The starting design is a 90-residue helical minibinder that lays its second and third helices against a mostly helical face of a TrkA family potassium uptake protein from Eubacterium.

Target sequence: MKNNKQFAVIGLGRFGRAVVETLVASGYDVMGCDKNMEAVKQMEHIATDVMQLDVMNEDAMQYIGLNNFDVVIVAIGESLEASIMATMYAKEKGVKTVIAKAIGTPQKKLLEKVGADKVLMPERDSGQRLAISLVTSNVLEYITVSDKFGIAEIGVVDKWVDKTLQDANIRAKYGINVVAIKRGGDVIVTPPPDIKILETDTLVVIGENANIAKFS

Starting design: MSDLEKLFKDLKKAFNLLTEEAKKVADKMAREDNKEEILKEFKRKINKHNLKIYYKYHGKLSKEERHILLLIFIIMLEIIVAIAEKRAEQ

This is the structural model for those sequences.
């Protein structure tokens, strides 16, 4: 059954807009907030509801009723002061999950101290993912399962050729899990342990990013 | 009395009040198994007092003074929580 979580996004820059769009596309109600009326107007037809909101205005912050939201995303990129205020206020109102955006580690630490449950650094994280994709050959774009885990395609290592998946013992030796084999235009999902690995195969694996990177 | 003098008077009053409450919170934490939830609720109360002070004075302060005030709030939060945690450990 679908969970009817209530979301508010404070800050409708590039990151905040993407969050609103994705949550709405996933079937959730989302309140979008920004102090800039142009940003609010741009999101009127996308978000479930919108509100012009300056976090420095106490009456406005009281009016929005943050206690009615399960998750508040503080996506204010250009003002640490505003980010701290919004985070403090949401936590004071008892919001269960407050997620904040930071541009660097010092800001992340401050936001955590005032109560942020999670702090994201999307520009830093995206730059890291791009760099990894540029130096890693023959991989799927990282399908991020978490900060540490991904899904990739890798080529067959010479010593695996003509061994079964069981005999190659890839999970134990390399810390990655083979979830599919691509062979001659076909995809073999959940391959049986007795399937022989062919030199021309491509293995679809899931594992820690560090373990996957060893095959680049 | 200047706005800055009033601000520091309110900060001192809040700090003293919350420090005394930290002792009661610590005693409750020592008796009960839900220490993390008790501390979480206490942090909300500290933030409530700090937010009231911030909204009262922010329009009367320069940008630099507001940033210093936010740092003071973070330091107060850390000190008051540390008092409660250390007392609960005995």
């Amino acid at each position: 059954m679908k969970n009817n979580k209530q979301f508010a996004v404070i800050g409708l820059g590039r990151f905040g807009r993407a969050v609103v769009e994705t949550l709405v596309a996933s079937g959730y109600d989302v309140m979008g907030c920004d102090k800039n009326m142009e940003a609010v107007k741009q999101m009127e037809h996308i978000a479930t509801d919108v509100m012009q909101l300056d976090v420095m205005n106490e009456d406005a912050m009281q009016y929005i009723g943050l206690n009615n939201f399960d998750v508040v995303i503080v996506a204010i990129g250009e003002s640490l002061e505003a980010s701290i205020m919004a985070t403090m206020y949401a936590k004071e109102k008892g919001v269960k999950t407050v997620i904040a955006k930071a541009i660097g580690t010092p800001q992340k630490k401050l936001l955590e101290k005032v109560g942020a449950d999670k702090v994201l650094m999307p520009e830093r994280d995206s730059g890291q993912r791009l760099a990894i994709s540029l130096v890693t050959s023959n991989v799927l774009e990282y399908i991020t399962v978490s900060d540490k885990f991904g899904i990739a395609e890798i080529g067959v290592v010479d010593k695996w050729v003509d061994k079964t998946l069981q005999d190659a013992n890839i999970r134990a030796k390399y810390g990655i899990n083979v979830v599919a084999i691509k062979r001659g235009g076909d995809v073999i999902v959940t391959p049986p342990p007795d399937i022989k690995i062919l030199e021309t195969d491509t293995l679809v694996v899931i594992g820690e990013n560090a373990n996957i990177a060893k095959f680049s | 009395m200047s706005d800055l003098e009033k601000l520091f008077k309110d900060l001192k009053k809040a700090f003293n009040l919350l420090t005394e409450e930290a002792k009661k919170v610590a005693d409750k934490m020592a008796r009960e198994d839900n220490k993390e939830e008790i501390l979480k609720e206490f942090k909300r109360k500290i933030n409530k007092h700090n937010l009231k002070i911030y909204y009262k004075y922010h329009g009367k302060l320069s940008k630099e003074e507001r940033h210093i005030l936010l740092l003071i709030f973070i330091i107060m939060l850390e000190i008051i929580v540390a008092i409660a945690e250390k007392r609960a450990e005995q």

On helix 2, the binder's L51, Y54 and Y55 cover a largely hydrophobic patch made of target M56, M85, M88 and Y89, while K48 rests against target E92. On helix 3, R66 forms a salt bridge with target E81, I74 meets target L110, K113 and V114, and E78 pairs with target K113. All structures and outcomes here are computed, and none has been confirmed by experiment. Each trial makes its replacements in the parent sequence, meaning the best design so far.

Trial 1 makes R44H and Y54R, and the predicted bond with the target is far weaker than in the parent sequence. The variant has no reliable pose. In the parent, R44 touches target G94, while Y54 lies on target M56 and M85 and hydrogen bonds to E81. Arginine could pair with that glutamate, but is probably a poor cover for two methionines.

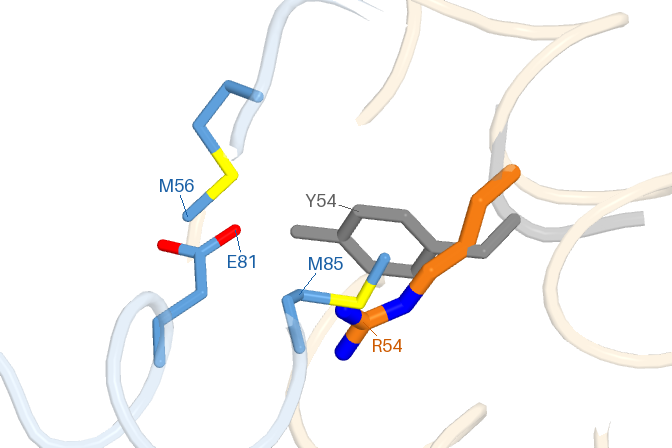
Y54R overlaid on the parent's pose near target M56, E81 and M85, with the old side chain gray, the new one orange and target residues blue. These views use one predicted model apiece and draw its polar contacts as dashes; the text counts only contacts that most of the models share.

Trial 2, with L51W and H67K, is predicted to bind much worse. L51 normally sits among target M85, M88, Y89 and E92, and H67 leans on target E81. Tryptophan may be too large for that central spot, though without a dependable pose either replacement could be responsible.

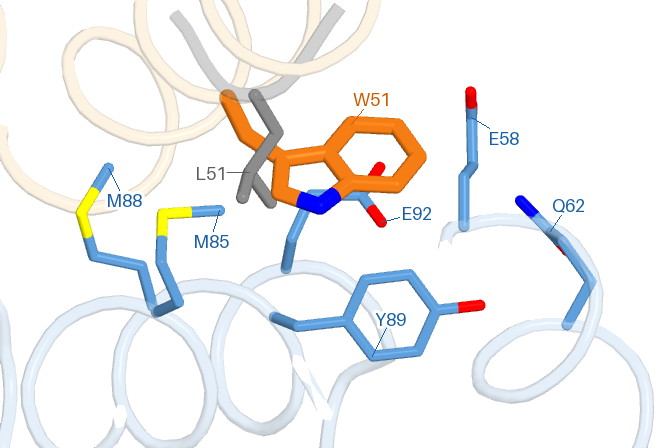
L51W beside target M85, M88, Y89 and E92.

Trial 3 brings N47Y and E78D, and the bottom line is greatly improved predicted binding. N47 only grazes the target, whereas Y47 reaches target M88, K91, E92 and V114 and hydrogen bonds to the V114 backbone. The binder's R44 also gains contact with target E92. The shorter D78 loses its salt bridge to target K113, so the tyrosine, filling underused space, is the likelier source of the gain. Both replacements enter the parent sequence.

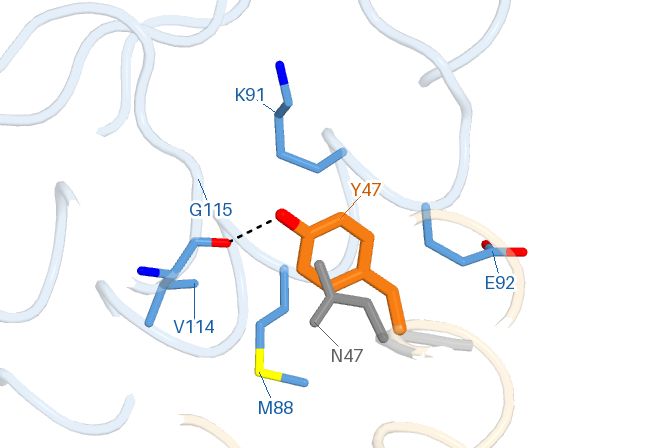
N47Y among target M88, K91, E92 and V114.

With Y47Q, L70N, I74K and L77T installed in trial 4, the design is expected to be a far inferior binder. No convincing complex emerges. The ring at 47 is gone, L70 (on target E81 and I84) turns polar, and I74 becomes a positive charge next to target K113. L77 has little contact to lose. Removing so much hydrophobic surface at once plausibly undoes the interface.

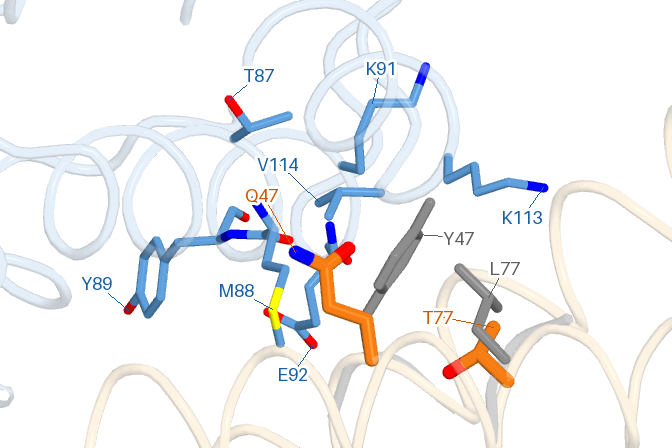
Y47Q and L77T overlaid on the parent's pose near target M88, K91, E92, K113 and V114.

For R66S and L71A in trial 5, the predicted outcome is a large loss of affinity, with no settled pose. Serine cannot reproduce R66's salt bridge to target E81, and alanine has little of L71's reach toward target L110. Either truncation might loosen helix 3's hold.

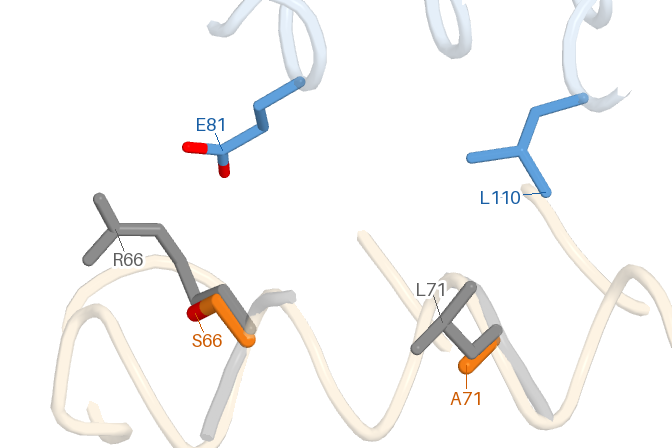
L71A and R66S overlaid on the parent's pose near target E81 and L110.

Trial 6 combines R44G and L71Y, and relative to the parent sequence, modelled binding deteriorates sharply. R44 hydrogen bonds to the backbone of target E92 and lies against E92 and G94, while glycine hardly makes contact and tends to destabilize helices. Y71 still touches target L110, which points toward position 44, although the tyrosine's extra bulk could also cost something.

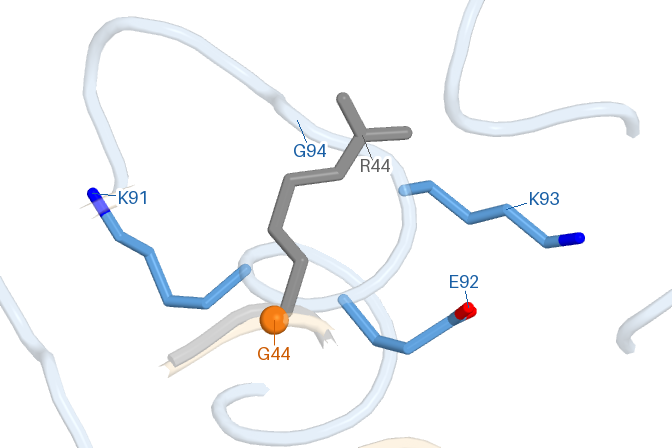
R44G beside target K91, E92, K93 and G94.

In trial 7, carrying K48F and Y55I, the computed bond with the target is much weaker and the placement uncertain. Phenylalanine removes a positive charge beside target E92. Y55 spans target M56, E58, M85 and Y89 and hydrogen bonds to the backbone of target V55, and isoleucine offers neither a ring nor a polar group to do that work.

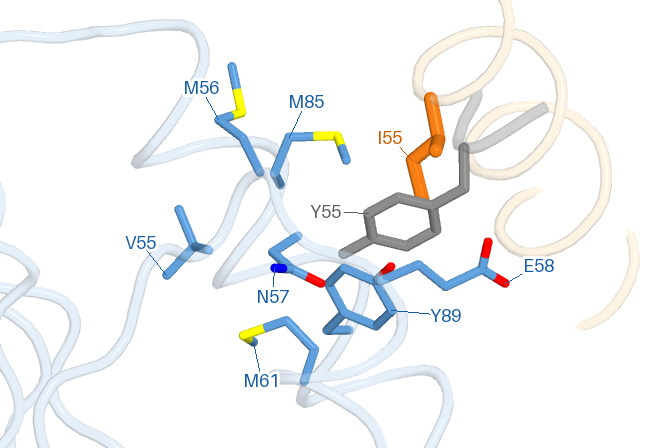
Y55I near target V55, M56, E58, M85 and Y89.

The L51K and Y54L variant of trial 8 is expected to bind far worse. It yields no trustworthy pose, but the parent suggests why. Lysine puts a charge where L51 meets target M85 and M88, and leucine lacks the reach of Y54 across target M56, E81 and M85.

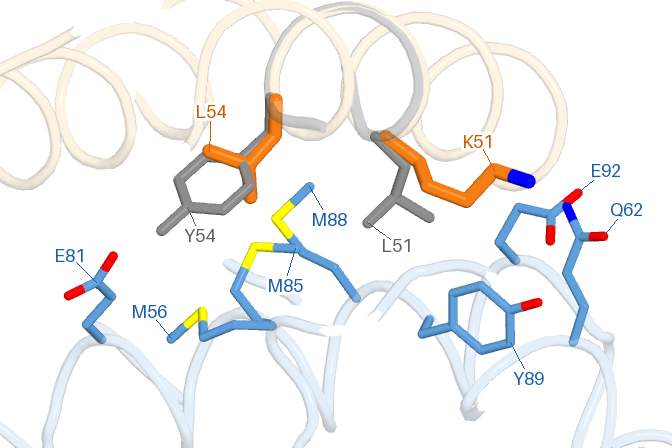
L51K and Y54L overlaid on the parent's pose near target M56, E81, M85, M88, Y89 and E92.

The bottom line on trial 9, N50K with Y55N, is much poorer predicted binding, again without a credible pose. N50 merely brushes target M88, a hydrophobic neighbor with little to offer lysine. Asparagine at 55 can hydrogen bond but is short and has no ring, which may be the larger problem.

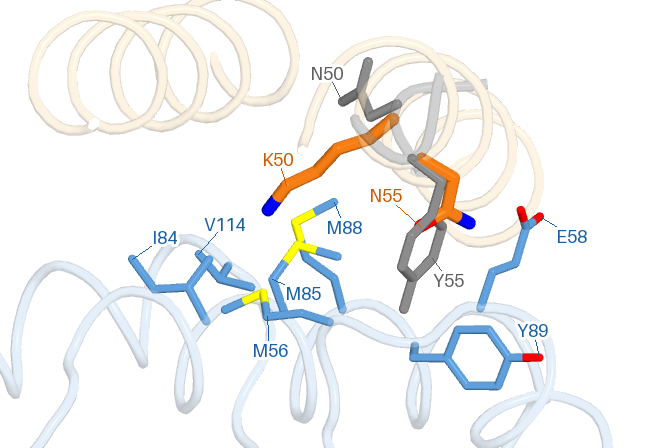
Y55N and N50K overlaid on the parent's pose near target M56, E58, M85, M88 and Y89.

With L70M and I74R, trial 10 is expected to give a far inferior binder, and its position on the target is unresolved. Methionine is a mild substitute for L70 against target I84. Arginine looks more disruptive, since it puts a charge where I74 meets target L110 and V114, with the like charge of K113 alongside.

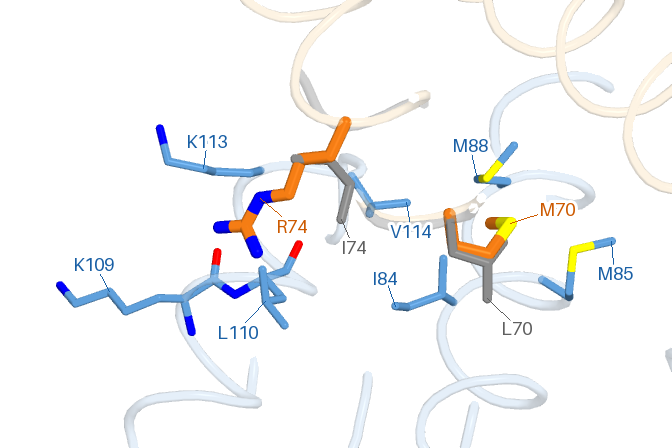
L70M and I74R overlaid on the parent's pose near target I84, L110, K113 and V114.

Trial 11 pairs R44S with L77Y, and the predicted outcome is a loss of affinity. S44 keeps the hydrogen bond to the backbone of target E92 but gives up arginine's packing against E92 and G94, suggesting that side-chain length matters here. Y77 finds no lasting contact, where L77 at least skims target K113 and V114.

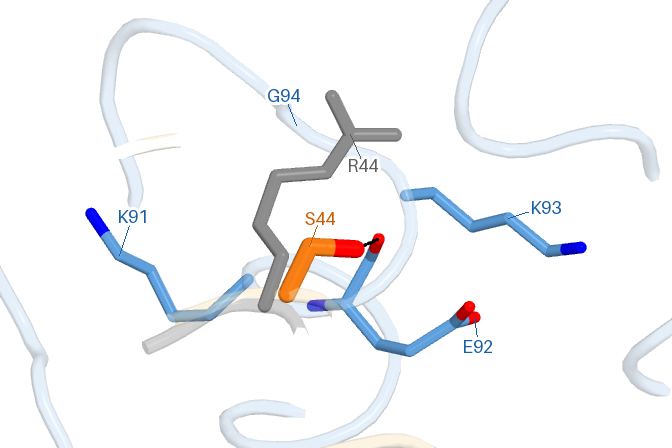
R44S beside target K91, E92, K93 and G94.

Trial 12 introduces K48R and Y55K, and computed binding falls well below that of the parent sequence. Both new residues form salt bridges, R48 with target E92 and K55 with target E58. However, K55 gives up the tyrosine's contacts with target V55, M56, M85 and Y89. A flexible charged chain seems a poor substitute for a ring here, even when it finds a partner.

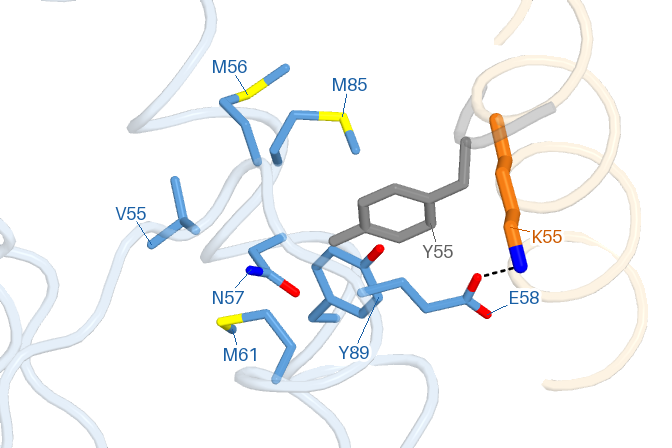
Y55K near target V55, M56, E58, M85 and Y89.

In trial 13, with N50H and L51Y, the predicted bond is about as strong as in the parent sequence. H50 now lies on target M88, which Y51 leaves while adding a hydrogen bond to target E92. The binder's K52 also pairs with target E58. Meanwhile, R44 loses target G94, and Y47 loses target E92 and its hydrogen bond to V114. The gains and losses appear to cancel, and the parent stays.

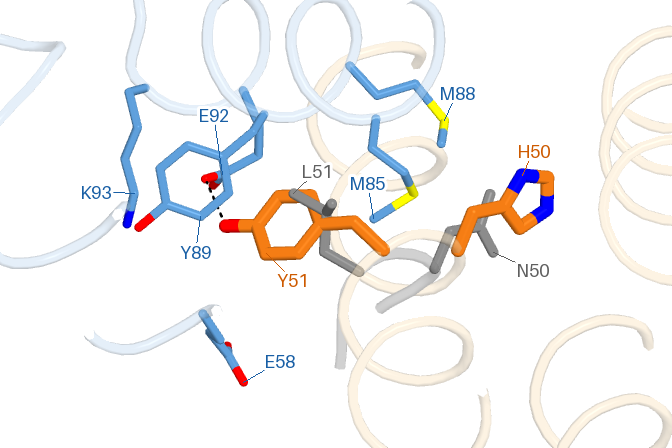
L51Y and N50H near target M85, M88, Y89 and E92.

Trial 14, with K48R and Y54F, is predicted to bind better. R48 adds a salt bridge to the contact that lysine has with target E92, as suits arginine's broad charged tip. F54 loses the hydrogen bond to target E81 but still covers M56, E81 and M85, so the ring appears to matter more than the hydroxyl. Both replacements are carried forward.

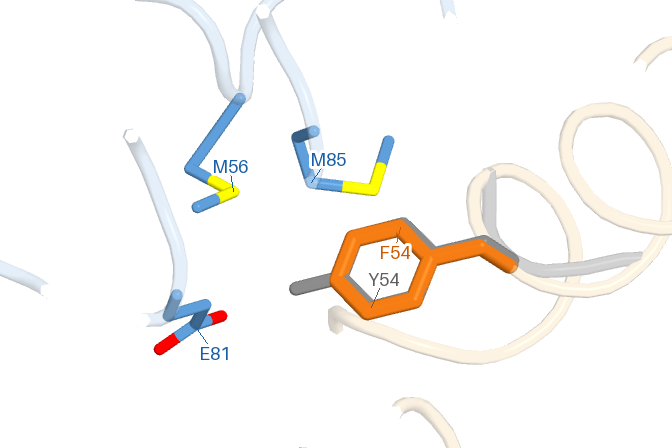
Y54F against target M56, E81 and M85.

For F54L and L70F in trial 15, the bottom line is poorer predicted binding. L54 keeps only target M85, letting go of M56 and E81, while F70 touches the same target residues as L70. The binder also loses R44's contact with target G94, Y47's hydrogen bond and L71's contact with target L110. The missing ring at 54 is a likely cause, but the bulkier F70 may also shift the fit.

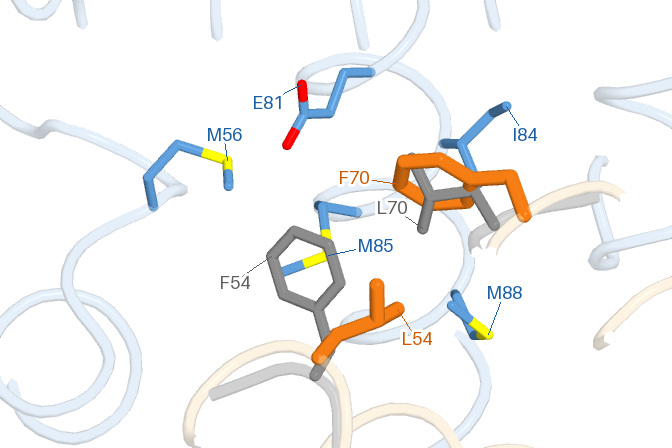
L70F and F54L near target M56, E81, I84 and M85.

With R48K and E89K in trial 16, the binder is expected to be inferior. K48 still touches target E92 but without the salt bridge, and L70 slips off target M85. The binder's position 89 makes no lasting contact in either form, so this supports arginine at 48, although an indirect effect of the charge reversal remains possible.

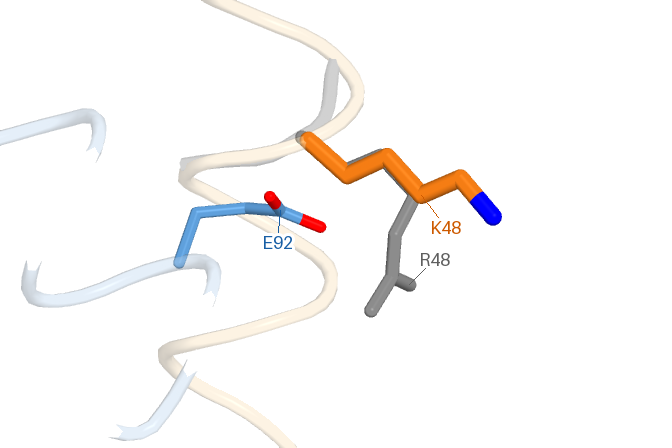
R48K beside target E92.

Trial 17 makes R44E, L51Y, F54Y and R66Q, and the predicted outcome is a large loss of affinity with no reliable pose. Both tyrosines have been accommodated before, so suspicion falls on the lost arginines. E44 brings a negative charge toward target E92, and Q66 cannot form a salt bridge with target E81.

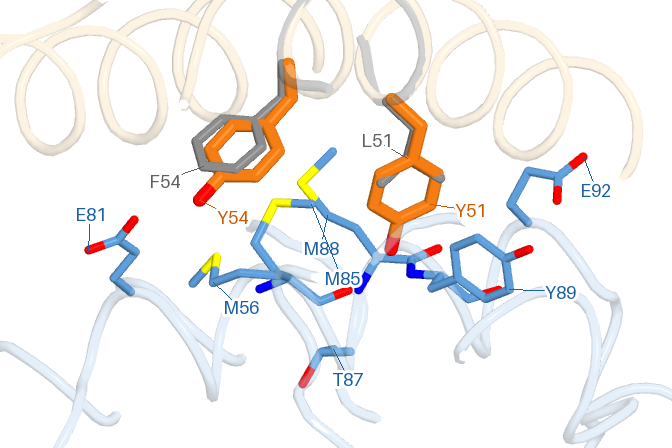
L51Y and F54Y overlaid on the parent's pose near target M56, E81, M85, M88, Y89 and E92.

Trial 18 combines L51I, F54Y, Y55H and D78E, and relative to the parent sequence, modelled binding improves. I51 keeps target M88, Y89 and E92, while Y54 regains its hydrogen bond to target E81. H55 retains a ring, lying on target E58 and hydrogen bonding to Y89, though it gives up V55, M56 and M85. E78 pairs with target K113, as D78 has come to do in this parent. I51 and L70 both lose target M85, so the contacts do not clearly explain the gain, and no single replacement can be credited. All four are kept.

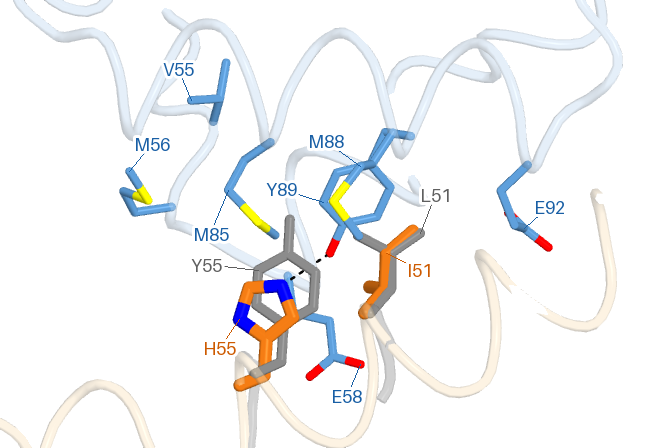
Y55H and L51I near target M56, E58, M85, M88, Y89 and E92.

That variant is the best overall, with a confidently modelled interface and far better predicted binding than the start. Positions 54 and 78 have returned to their original residues, leaving N47Y, K48R, L51I and Y55H as the net changes.

Final design: MSDLEKLFKDLKKAFNLLTEEAKKVADKMAREDNKEEILKEFKRKIYRHNIKIYHKYHGKLSKEERHILLLIFIIMLEIIVAIAEKRAEQ

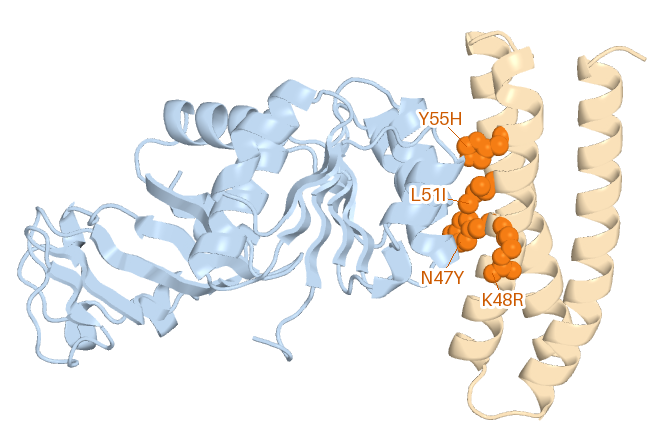
The final complex, with the target pale blue, the binder pale orange and side chains that differ from the start as orange spheres.

For this target, the predictions favor a hydrophobic center with well-matched charges around it. On binder helix 2, that means tyrosine at 47 reaching target M88 and V114, leucine or isoleucine at 51, and tyrosine or phenylalanine at 54 over target M56 and M85. Position 55 does best with a ring that can hydrogen bond, either tyrosine or histidine. On helix 3, the favored designs keep aliphatic side chains at 70, 71 and 74 against target I84, L110 and V114. At the edges, they use arginines at 44 and 48 for target E92, arginine at 66 for target E81, and an acid at 78 for target K113.

Since the replacements come in groups, the cautions are inferences. The predictions argue against charges at 51, 54 or 74, tryptophan at 51, removing the rings at 47, 54 or 55, and shortening the arginines at 44 or 66.